The target is an alpha/beta hydrolase from Pseudomonadota.

Target sequence: MQQLLVVGDIHGFPETFVELLDVGSFEQRVLQLADLSGRPGLRGDNLHDHLVKKDGLQHAVRALRETNGPPCFGIGFSSGGTALWSAVKEGLEIQALICVSSTRLRFETSPLNIPTIVFWGDLDPHRPTEIWNDAVPECCKTYAGKHHDFYRVDALAPNSPLRTDIGAFIESVSGLHSGGPAPAR

Starting binder sequence: MSEKEIKKAIAKELFKINNKLVALLLALKKEHKANPGDEEVKKKVEIVEELLKIVRELYDDQISSKDEPQ

A model of the two together, with the target as the first chain:
């Protein structure tokens, strides 16, 4: 019924359909960041340079805005979250956005107009400041002892704190749970 | 220092500058929201927004993906 748009990192995570949620019934659409950027198959340093130093991110944002389908949630890992955030700023209509380790969001200075949660590891040296976390995302959560790439394990682990907190956020936005929104920033 | 070490040092300083400018911009946006008719505050917001664009461009010129995973 509901769709989950999944946009991954520059290394192809997740490469294929994987179960990312413990709640609700979702049809997952994994959109490879390289494909969205107009350079299919590009990964790593070459994809990063295309996204950051050329027009690759703008291309990916345009492709996301042109995505057809029913109203959905978005989840983005690292650069995938950056792309989704920018697409929402430019008119992509989704019900809520989840960004994991999307460190380039530190350049954003305005909240989105949809429910949004961001996740960090506290050992990620490129995560935004506390001032940013308090002012820009609607909700945020930072995990002790986690590095930038922690999501490659924890997003696939059904009982991880990350999976639990993503589920709680989706339930809060969907009205499935009366416990209120994700923790305040 | 090698050229690589100099680039990393410059990127590190630009990262710190970016964080300070974001904090400043957020404070100015709060002031502007509280005083929407104050054209001097509006000008300051616009100036700091332009500075952030410049700092981001300089930072991106200094780094590689190995120095900042995305």
């Amino acid at each position: 019924m509901q769709q989950l748009l999944v946009v991954g990192d520059i290394h192809g995570f997740p490469e294929t359909f994987v179960e990312l949620l413990d709640v609700g019934s979702f049809e997952q659409r994994v959109l490879q960041l390289a494909d969205l950027s107009g350079r299919p198959g590009l990964r790593g340093d070459n994809l990063h340079d295309h996204l950051v130093k050329k027009d690759g991110l703008q291309h990916a944002v345009r492709a996301l805005r042109e995505t057809n389908g029913p109203p959905c949630f978005g989840i983005g890992f690292s650069s995938g979250g950056t792309a989704l955030w920018s697409a929402v700023k430019e008119g992509l209509e989704i019900q809520a956005l989840i960004c994991v380790s999307s460190t380039r969001l530190r350049f954003e200075t305005s909240p989105l107009n949809i429910p949004t949660i961001v996740f960090w590891g506290d050992l990620d040296p490129h995560r935004p400041t506390e001032i940013w976390n308090d002012a820009v995302p609607e909700c945020c959560k930072t995990y002790a002892g986690k590095h930038h790439d922690f999501y490659r394990v924890d997003a696939l682990a059904p009982n991880s704190p990350l999976r639990t907190d993503i589920g709680a956020f989706i339930e809060s936005v969907s009205g499935l749970h009366s416990g209120g929104p994700a923790p305040a920033r | 220092m090698s050229e690589k070490e100099i680039k990393k040092a410059i990127a590190k300083e630009l990262f710190k500058i970016n964080n300070k400018l974001v904090a400043l911009l957020l404070a100015l946006k709060k002031e502007h929201k509280a005083n929407p008719g104050d054209e001097e505050v509006k000008k300051k917001v616009e100036i700091v927004e332009e500075l952030l664009k410049i700092v981001r461009e300089l930072y991106d010129d200094q780094i590689s993906s190995k120095d900042e995973p995305q």

All structures and effects on binding described here are computed predictions, not measurements.

What happens when the binder's first helix takes the mutation A23W? The candidate ranks far worse than the starting design. Ala23 rests against target Ile131, whereas with tryptophan the binder finds no reliable placement. The spot probably has too little room for a large ring.

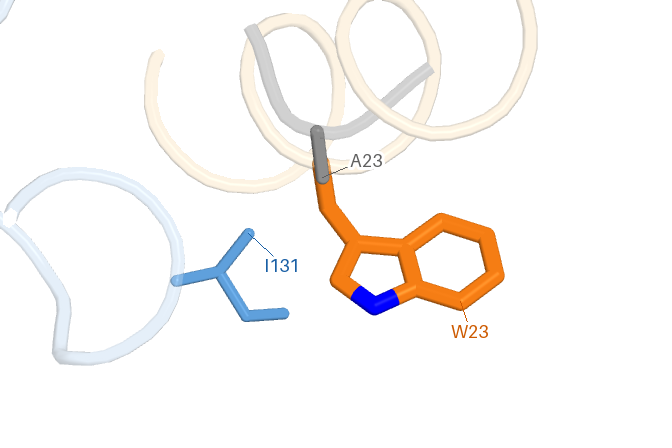
A23W beside target Ile131, with the old side chain gray, the new one orange and target residues blue. Dashes in these pictures mark polar contacts in a single prediction; only those that persist from model to model count as bonds in the text.

How does Y59R, in the second helix, fare? It too ranks far worse. Tyr59 only grazes target Arg106 and His126, yet the arginine version cannot be docked with confidence. A positive charge so near Arg106 may be repelled.

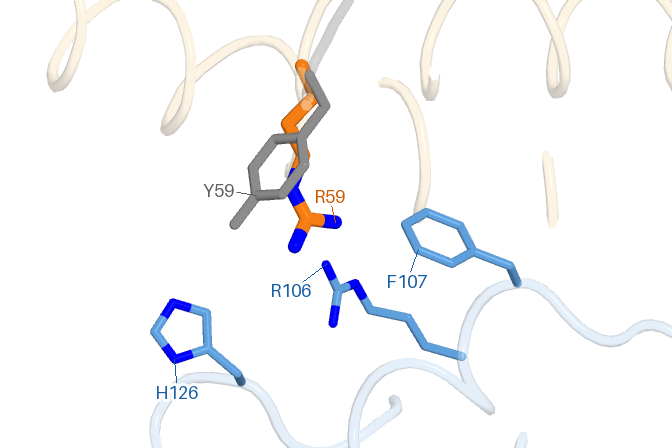
Y59R overlaid on the earlier pose, with target Arg106, Phe107 and His126.

What about R56W, on the same helix? This mutation is computed to be strongly unfavorable. Binder Arg56 lies against target Phe107, close to the like charge of target Arg104. Tryptophan removes that repulsion and touches both residues, so the contacts do not explain the drop.

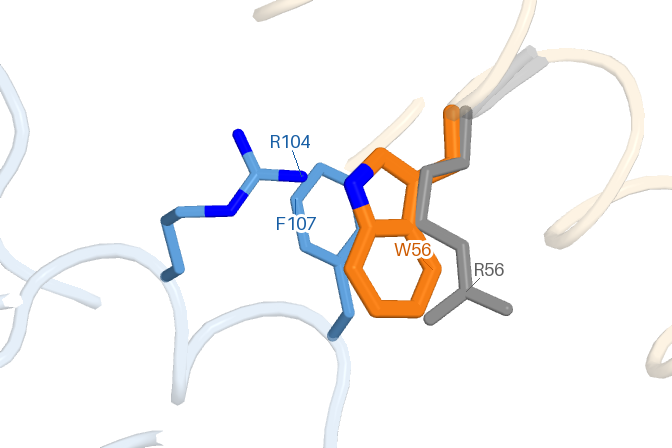
R56W with target Arg104 and Phe107.

Does shortening an acid in the binder's tail, E68D, matter? Yes, the candidate ranks better and becomes the current lead. Asp68 keeps the glutamate's salt bridge to target Arg106 and its contact with His126, adding a backbone hydrogen bond to target His48. Binder Tyr59 also gains a hydrogen bond to Arg106. The shorter side chain may let the tail settle more snugly.

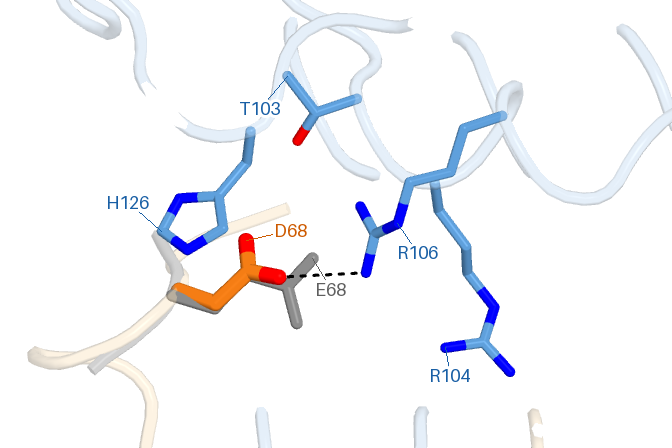
E68D with target Thr103, Arg104, Arg106 and His126.

What does N19D do in the first helix? It is computed to be favorable and joins the current lead. Both side chains lie against target Thr129, and binder Asp60 regains a contact with target Val52 that E68D had cost. No new salt bridge appears at this step, but the negative charge plausibly suits nearby target Arg106.

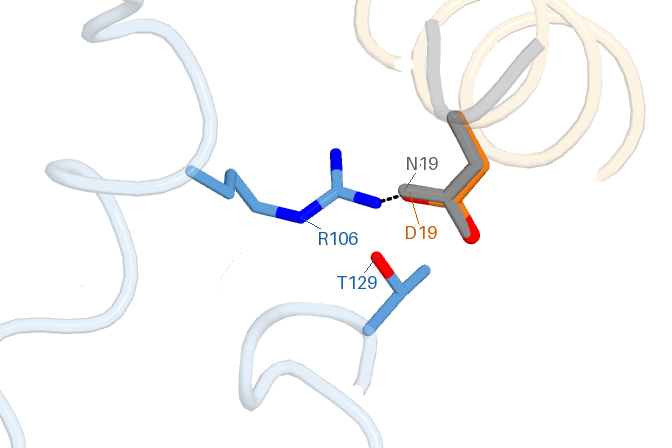
N19D with target Arg106 and Thr129.

How does L26M, farther along that helix, compare? It ranks worse than the current lead. Leu26 covers target Thr109, Ala135 and Val136. Methionine trades Val136 for Ile131, and binder Lys29 loses a hydrogen bond to Thr109. Branched leucine may fit this largely nonpolar patch better than a flexible chain.

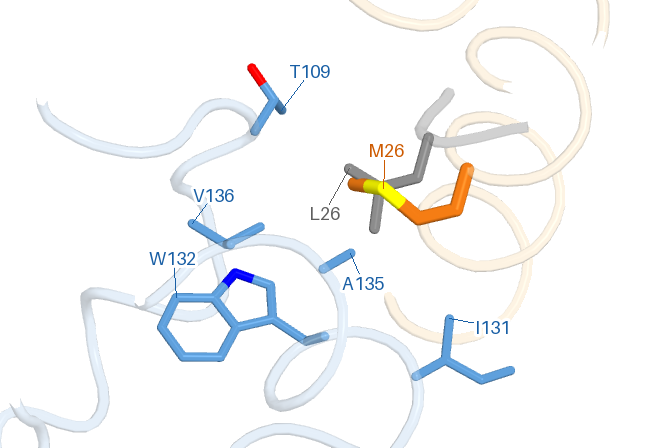
L26M with target Thr109, Ile131, Ala135 and Val136.

What comes of F15W+K29E+S64N+D67M, spanning the first helix and tail? The candidate ranks far worse. Binder Lys29 hydrogen-bonds to target Thr109 and Ser110, while glutamate makes no lasting contact. Trp15 still meets target Arg106 and His126, Asn64 still skims target His48, and Met67 keeps the backbone bond to His126. Losing the lysine is a plausible cause, but no mutation is tested alone.

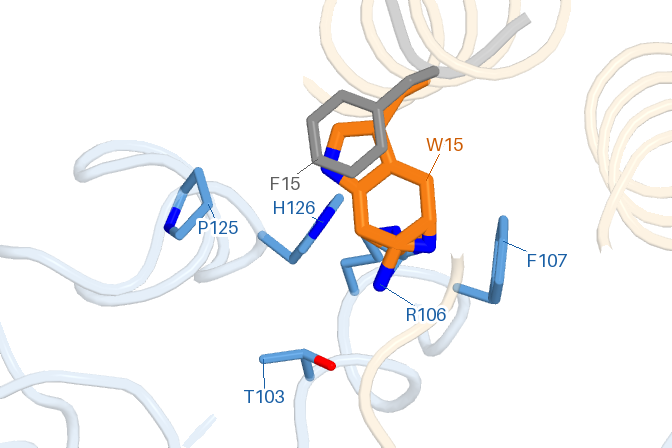
F15W with target Arg106, Phe107 and His126.

And R56K+L58K+Q62N+S65A, in the second helix and tail? This set ranks better, and all four mutations enter the current lead. Binder Lys56 stays against target Phe107 and near Arg104, position 58 remains off the interface, and Asn62 now brushes target Lys53. Ala65 gives up serine's hydrogen bond to target Asp45 but still nestles against it and His48. Elsewhere, binder Leu26 shifts from target Thr109 to Ile131, Tyr59 reaches Phe107, and Asp60 forms a backbone bond to Lys53. The gain may reflect this resettling and cannot be assigned to one mutation.

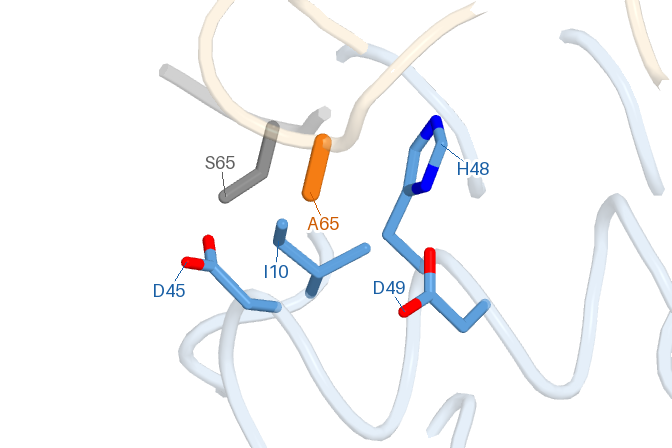
S65A with target Asp45, His48 and Asp49.

What is the effect of Q70M, at the tip of the tail? The ranking is about the same, so the current lead stays. Gln70 touches target Ile10 and hydrogen-bonds to target His48 and Ser79. Methionine loses the Ile10 contact and those bonds but lies against target His48, Val52, Ser79 and Arg104, keeping a backbone bond to Ser78. Nonpolar packing seems to compensate.

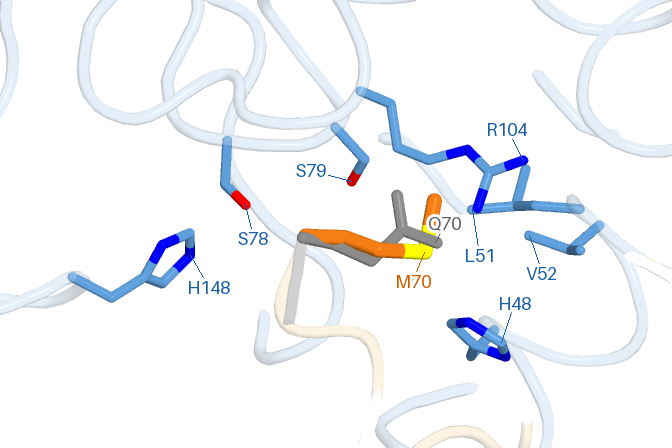
Q70M with target His48, Val52, Ser78, Ser79 and Arg104.

How does the tail respond to D68P? The mutation is computed to be unfavorable. In the current lead, Asp68 hydrogen-bonds to target His48 and pairs with Arg104. Proline does neither, touching only target His126, and binder Gln70 loses packing against target Ile10 and Ser79. The missing charge and stiffer backbone may both contribute.

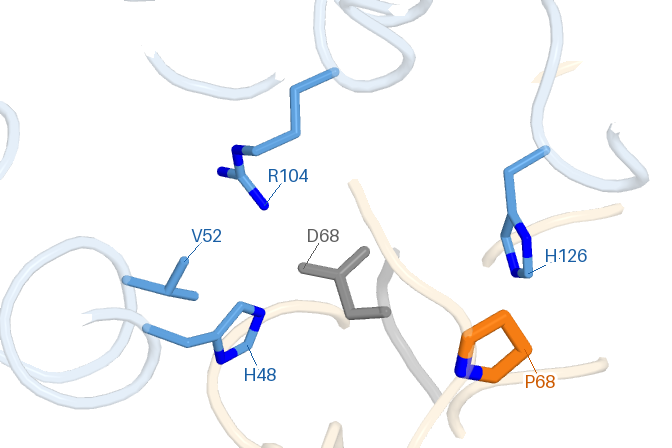
D68P with target His48, Arg104 and His126.

Where does L26T, in the first helix, land? It ranks worse. Leu26 now spans target Ile131, Ala135 and Val136, but the smaller, more polar threonine reaches only Ile131. Together with the methionine result, this suggests that both size and shape matter here.

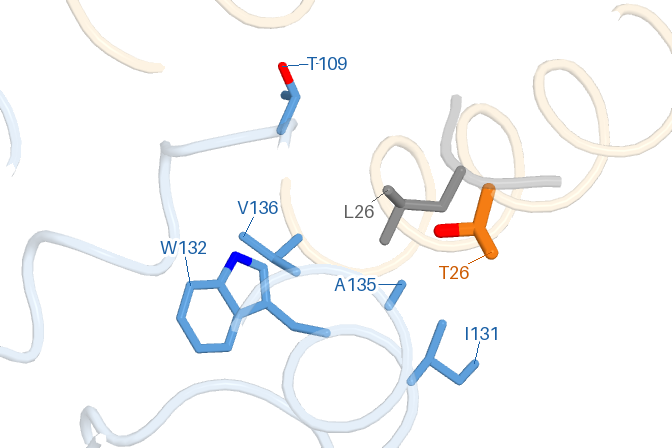
L26T with target Ile131, Ala135 and Val136.

What follows from the tail mutations I63L+S64A+A65I+P69Y? Together they are computed to be unfavorable. Binder Pro69 touches target His126 and His148 and makes a backbone bond to Thr103; tyrosine exchanges all this for target Ile10. Leu63 keeps the backbone bond to target Lys53, Ala64 loses a faint touch on target His48, and Ile65 still meets target Asp45 and His48. Binder Asp68 also loses its salt bridge. Added bulk may displace the tail, though the individual effects are unresolved.

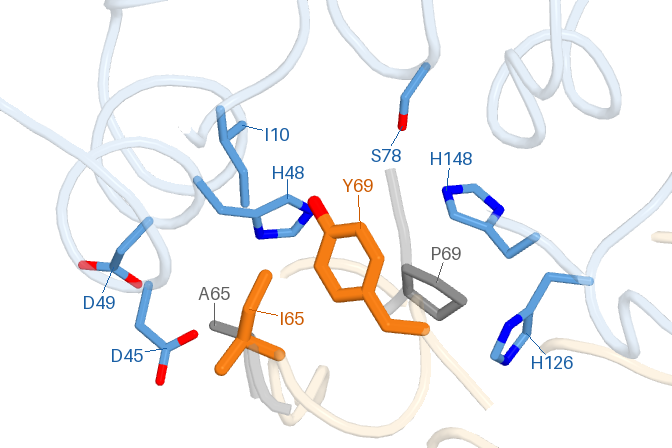
P69Y and A65I with target Ile10, Asp45, His48, His126 and His148.

Does D61N, late in the second helix, make a difference? Hardly: the candidate ranks about level and is not kept. Asp61 has a backbone hydrogen bond to target Lys53, which asparagine merely grazes. Neither that bond nor this charge appears essential.

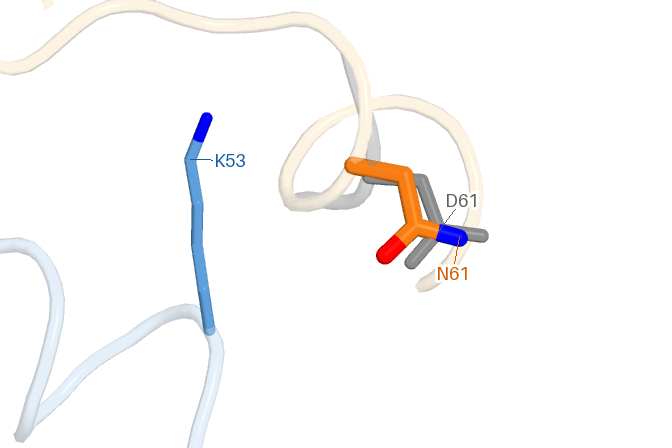
D61N with target Lys53.

How does the first helix take V22W? The candidate ranks worse. Val22 only skims the target, while tryptophan presses against target Thr109, Ile131, Trp132 and Val136 and hydrogen-bonds to the backbone of Glu108. However, binder Ala23 and Leu26 both lose Ile131, and Leu26 loses Val136. The ring seems to gain its contacts at its neighbors' expense.

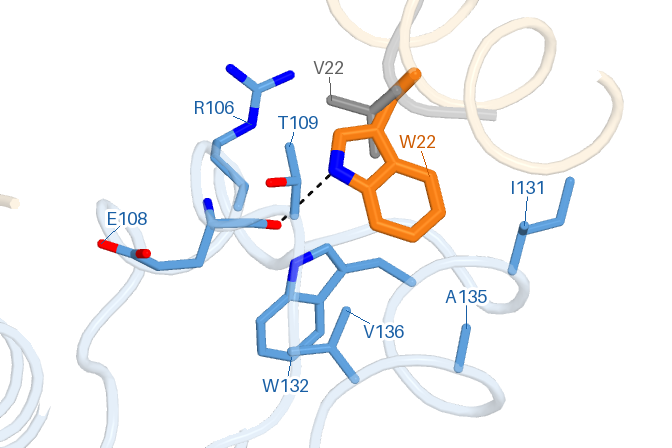
V22W with target Glu108, Thr109, Ile131, Trp132 and Val136.

What about N18H+K29I+K56E+Q70D, spread over both helices and the tail? The combination is computed to be strongly unfavorable. Binder His18 keeps target Phe107 and adds a bond to the backbone of Arg106. Glu56 turns repulsion from target Arg104 into a salt bridge, and Asp70 leaves target Ile10 and His48 for hydrogen bonds with Ser79, Thr103 and Arg104. Ile29, though, cannot make lysine's bonds to target Thr109 and Ser110, and binder Asp19 loses the salt bridge it has by now formed with Arg106. Losing Lys29 is again a suspect, as is the cost of burying an acid at position 70, but neither is isolated.

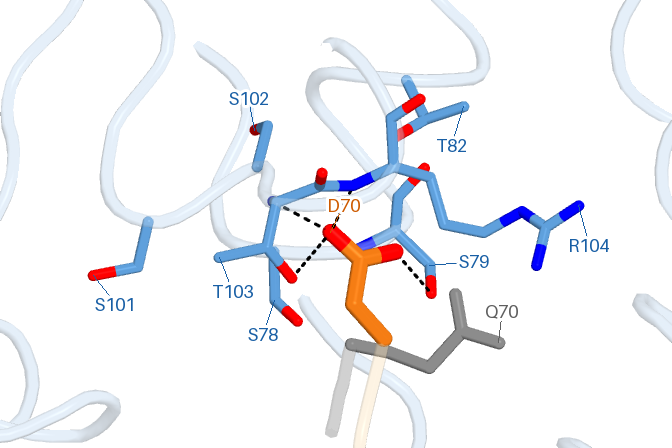
Q70D with target Ser78, Ser79, Thr103 and Arg104.

How does Q70L compare at the tail's tip? It ranks about even with the current lead, which is retained. Leucine lacks glutamine's side-chain hydrogen bonds but contacts target His48, Ser79 and Arg104, with backbone bonds to Ser78 and Ser79. Like methionine, it suggests that the site tolerates a nonpolar occupant.

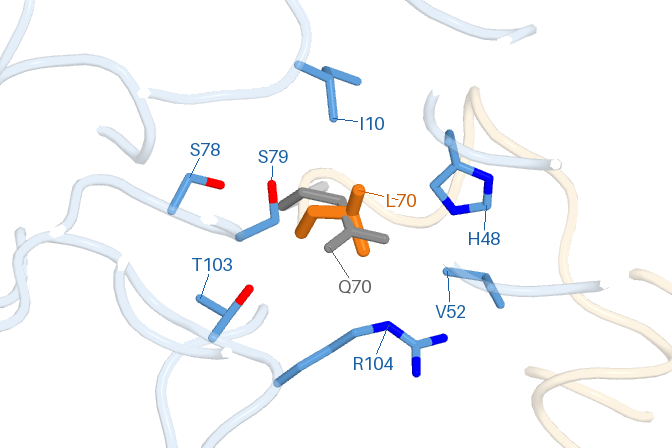
Q70L with target His48, Ser78, Ser79 and Arg104.

What does L52E do in the second helix? It is computed to be roughly neutral and is not carried forward. Binder Leu52 barely reaches target Thr109, and glutamate barely reaches Phe107. Such a peripheral position probably has room for either chemistry.

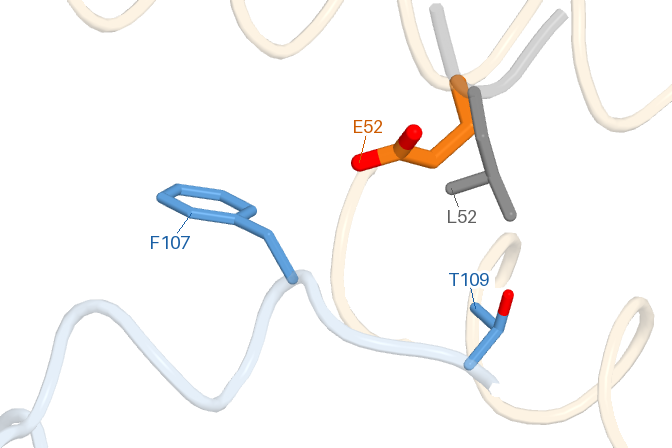
L52E with target Phe107 and Thr109.

The best design overall carries N19D+R56K+L58K+Q62N+S65A+E68D. It ranks far better than the start, and its interface is predicted with confidence.

Final binder sequence: MSEKEIKKAIAKELFKINDKLVALLLALKKEHKANPGDEEVKKKVEIVEELLKIVKEKYDDNISAKDDPQ

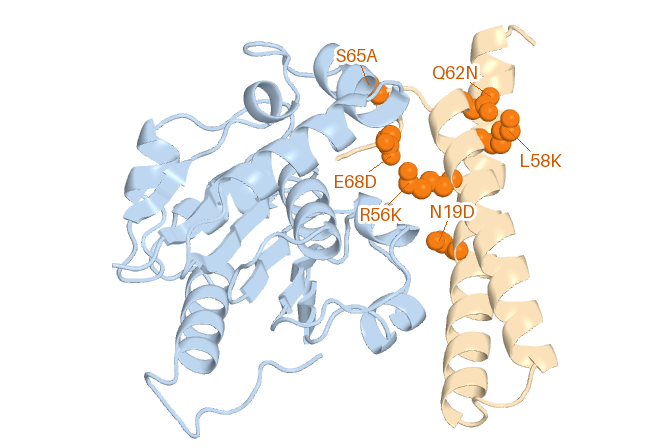
The final complex, with the target pale blue, the binder pale orange and side chains that differ from the start as orange spheres.

Against this target, the predictions favor a first helix with small Ala23 and branched Leu26 on the target's Ile131, Ala135 and Val136 patch. Binder Phe15 covers target Arg106 and His126, while Lys29 donates hydrogen bonds to target Thr109 and Ser110; both candidates lacking that lysine rank far worse, albeit with other mutations present. Target Phe107 is met by binder Asn18, Lys56 and Tyr59.

They also favor well-placed acids: binder Asp19 facing target Arg106, and Asp60 and Asp68 facing Arg104. In the tail, the preferred arrangement has Ala65 by target Asp45 and His48, Pro69 by His126 and His148, and an uncharged glutamine, methionine or leucine at 70 by Ser78 and Ser79. Binder positions 52 and 61 appear tolerant.

The predictions argue against tryptophan at binder positions 22, 23 or 56, arginine at 59, methionine or threonine at 26, and proline at 68. Extra contacts alone do not ensure a better ranking, particularly when they displace existing ones.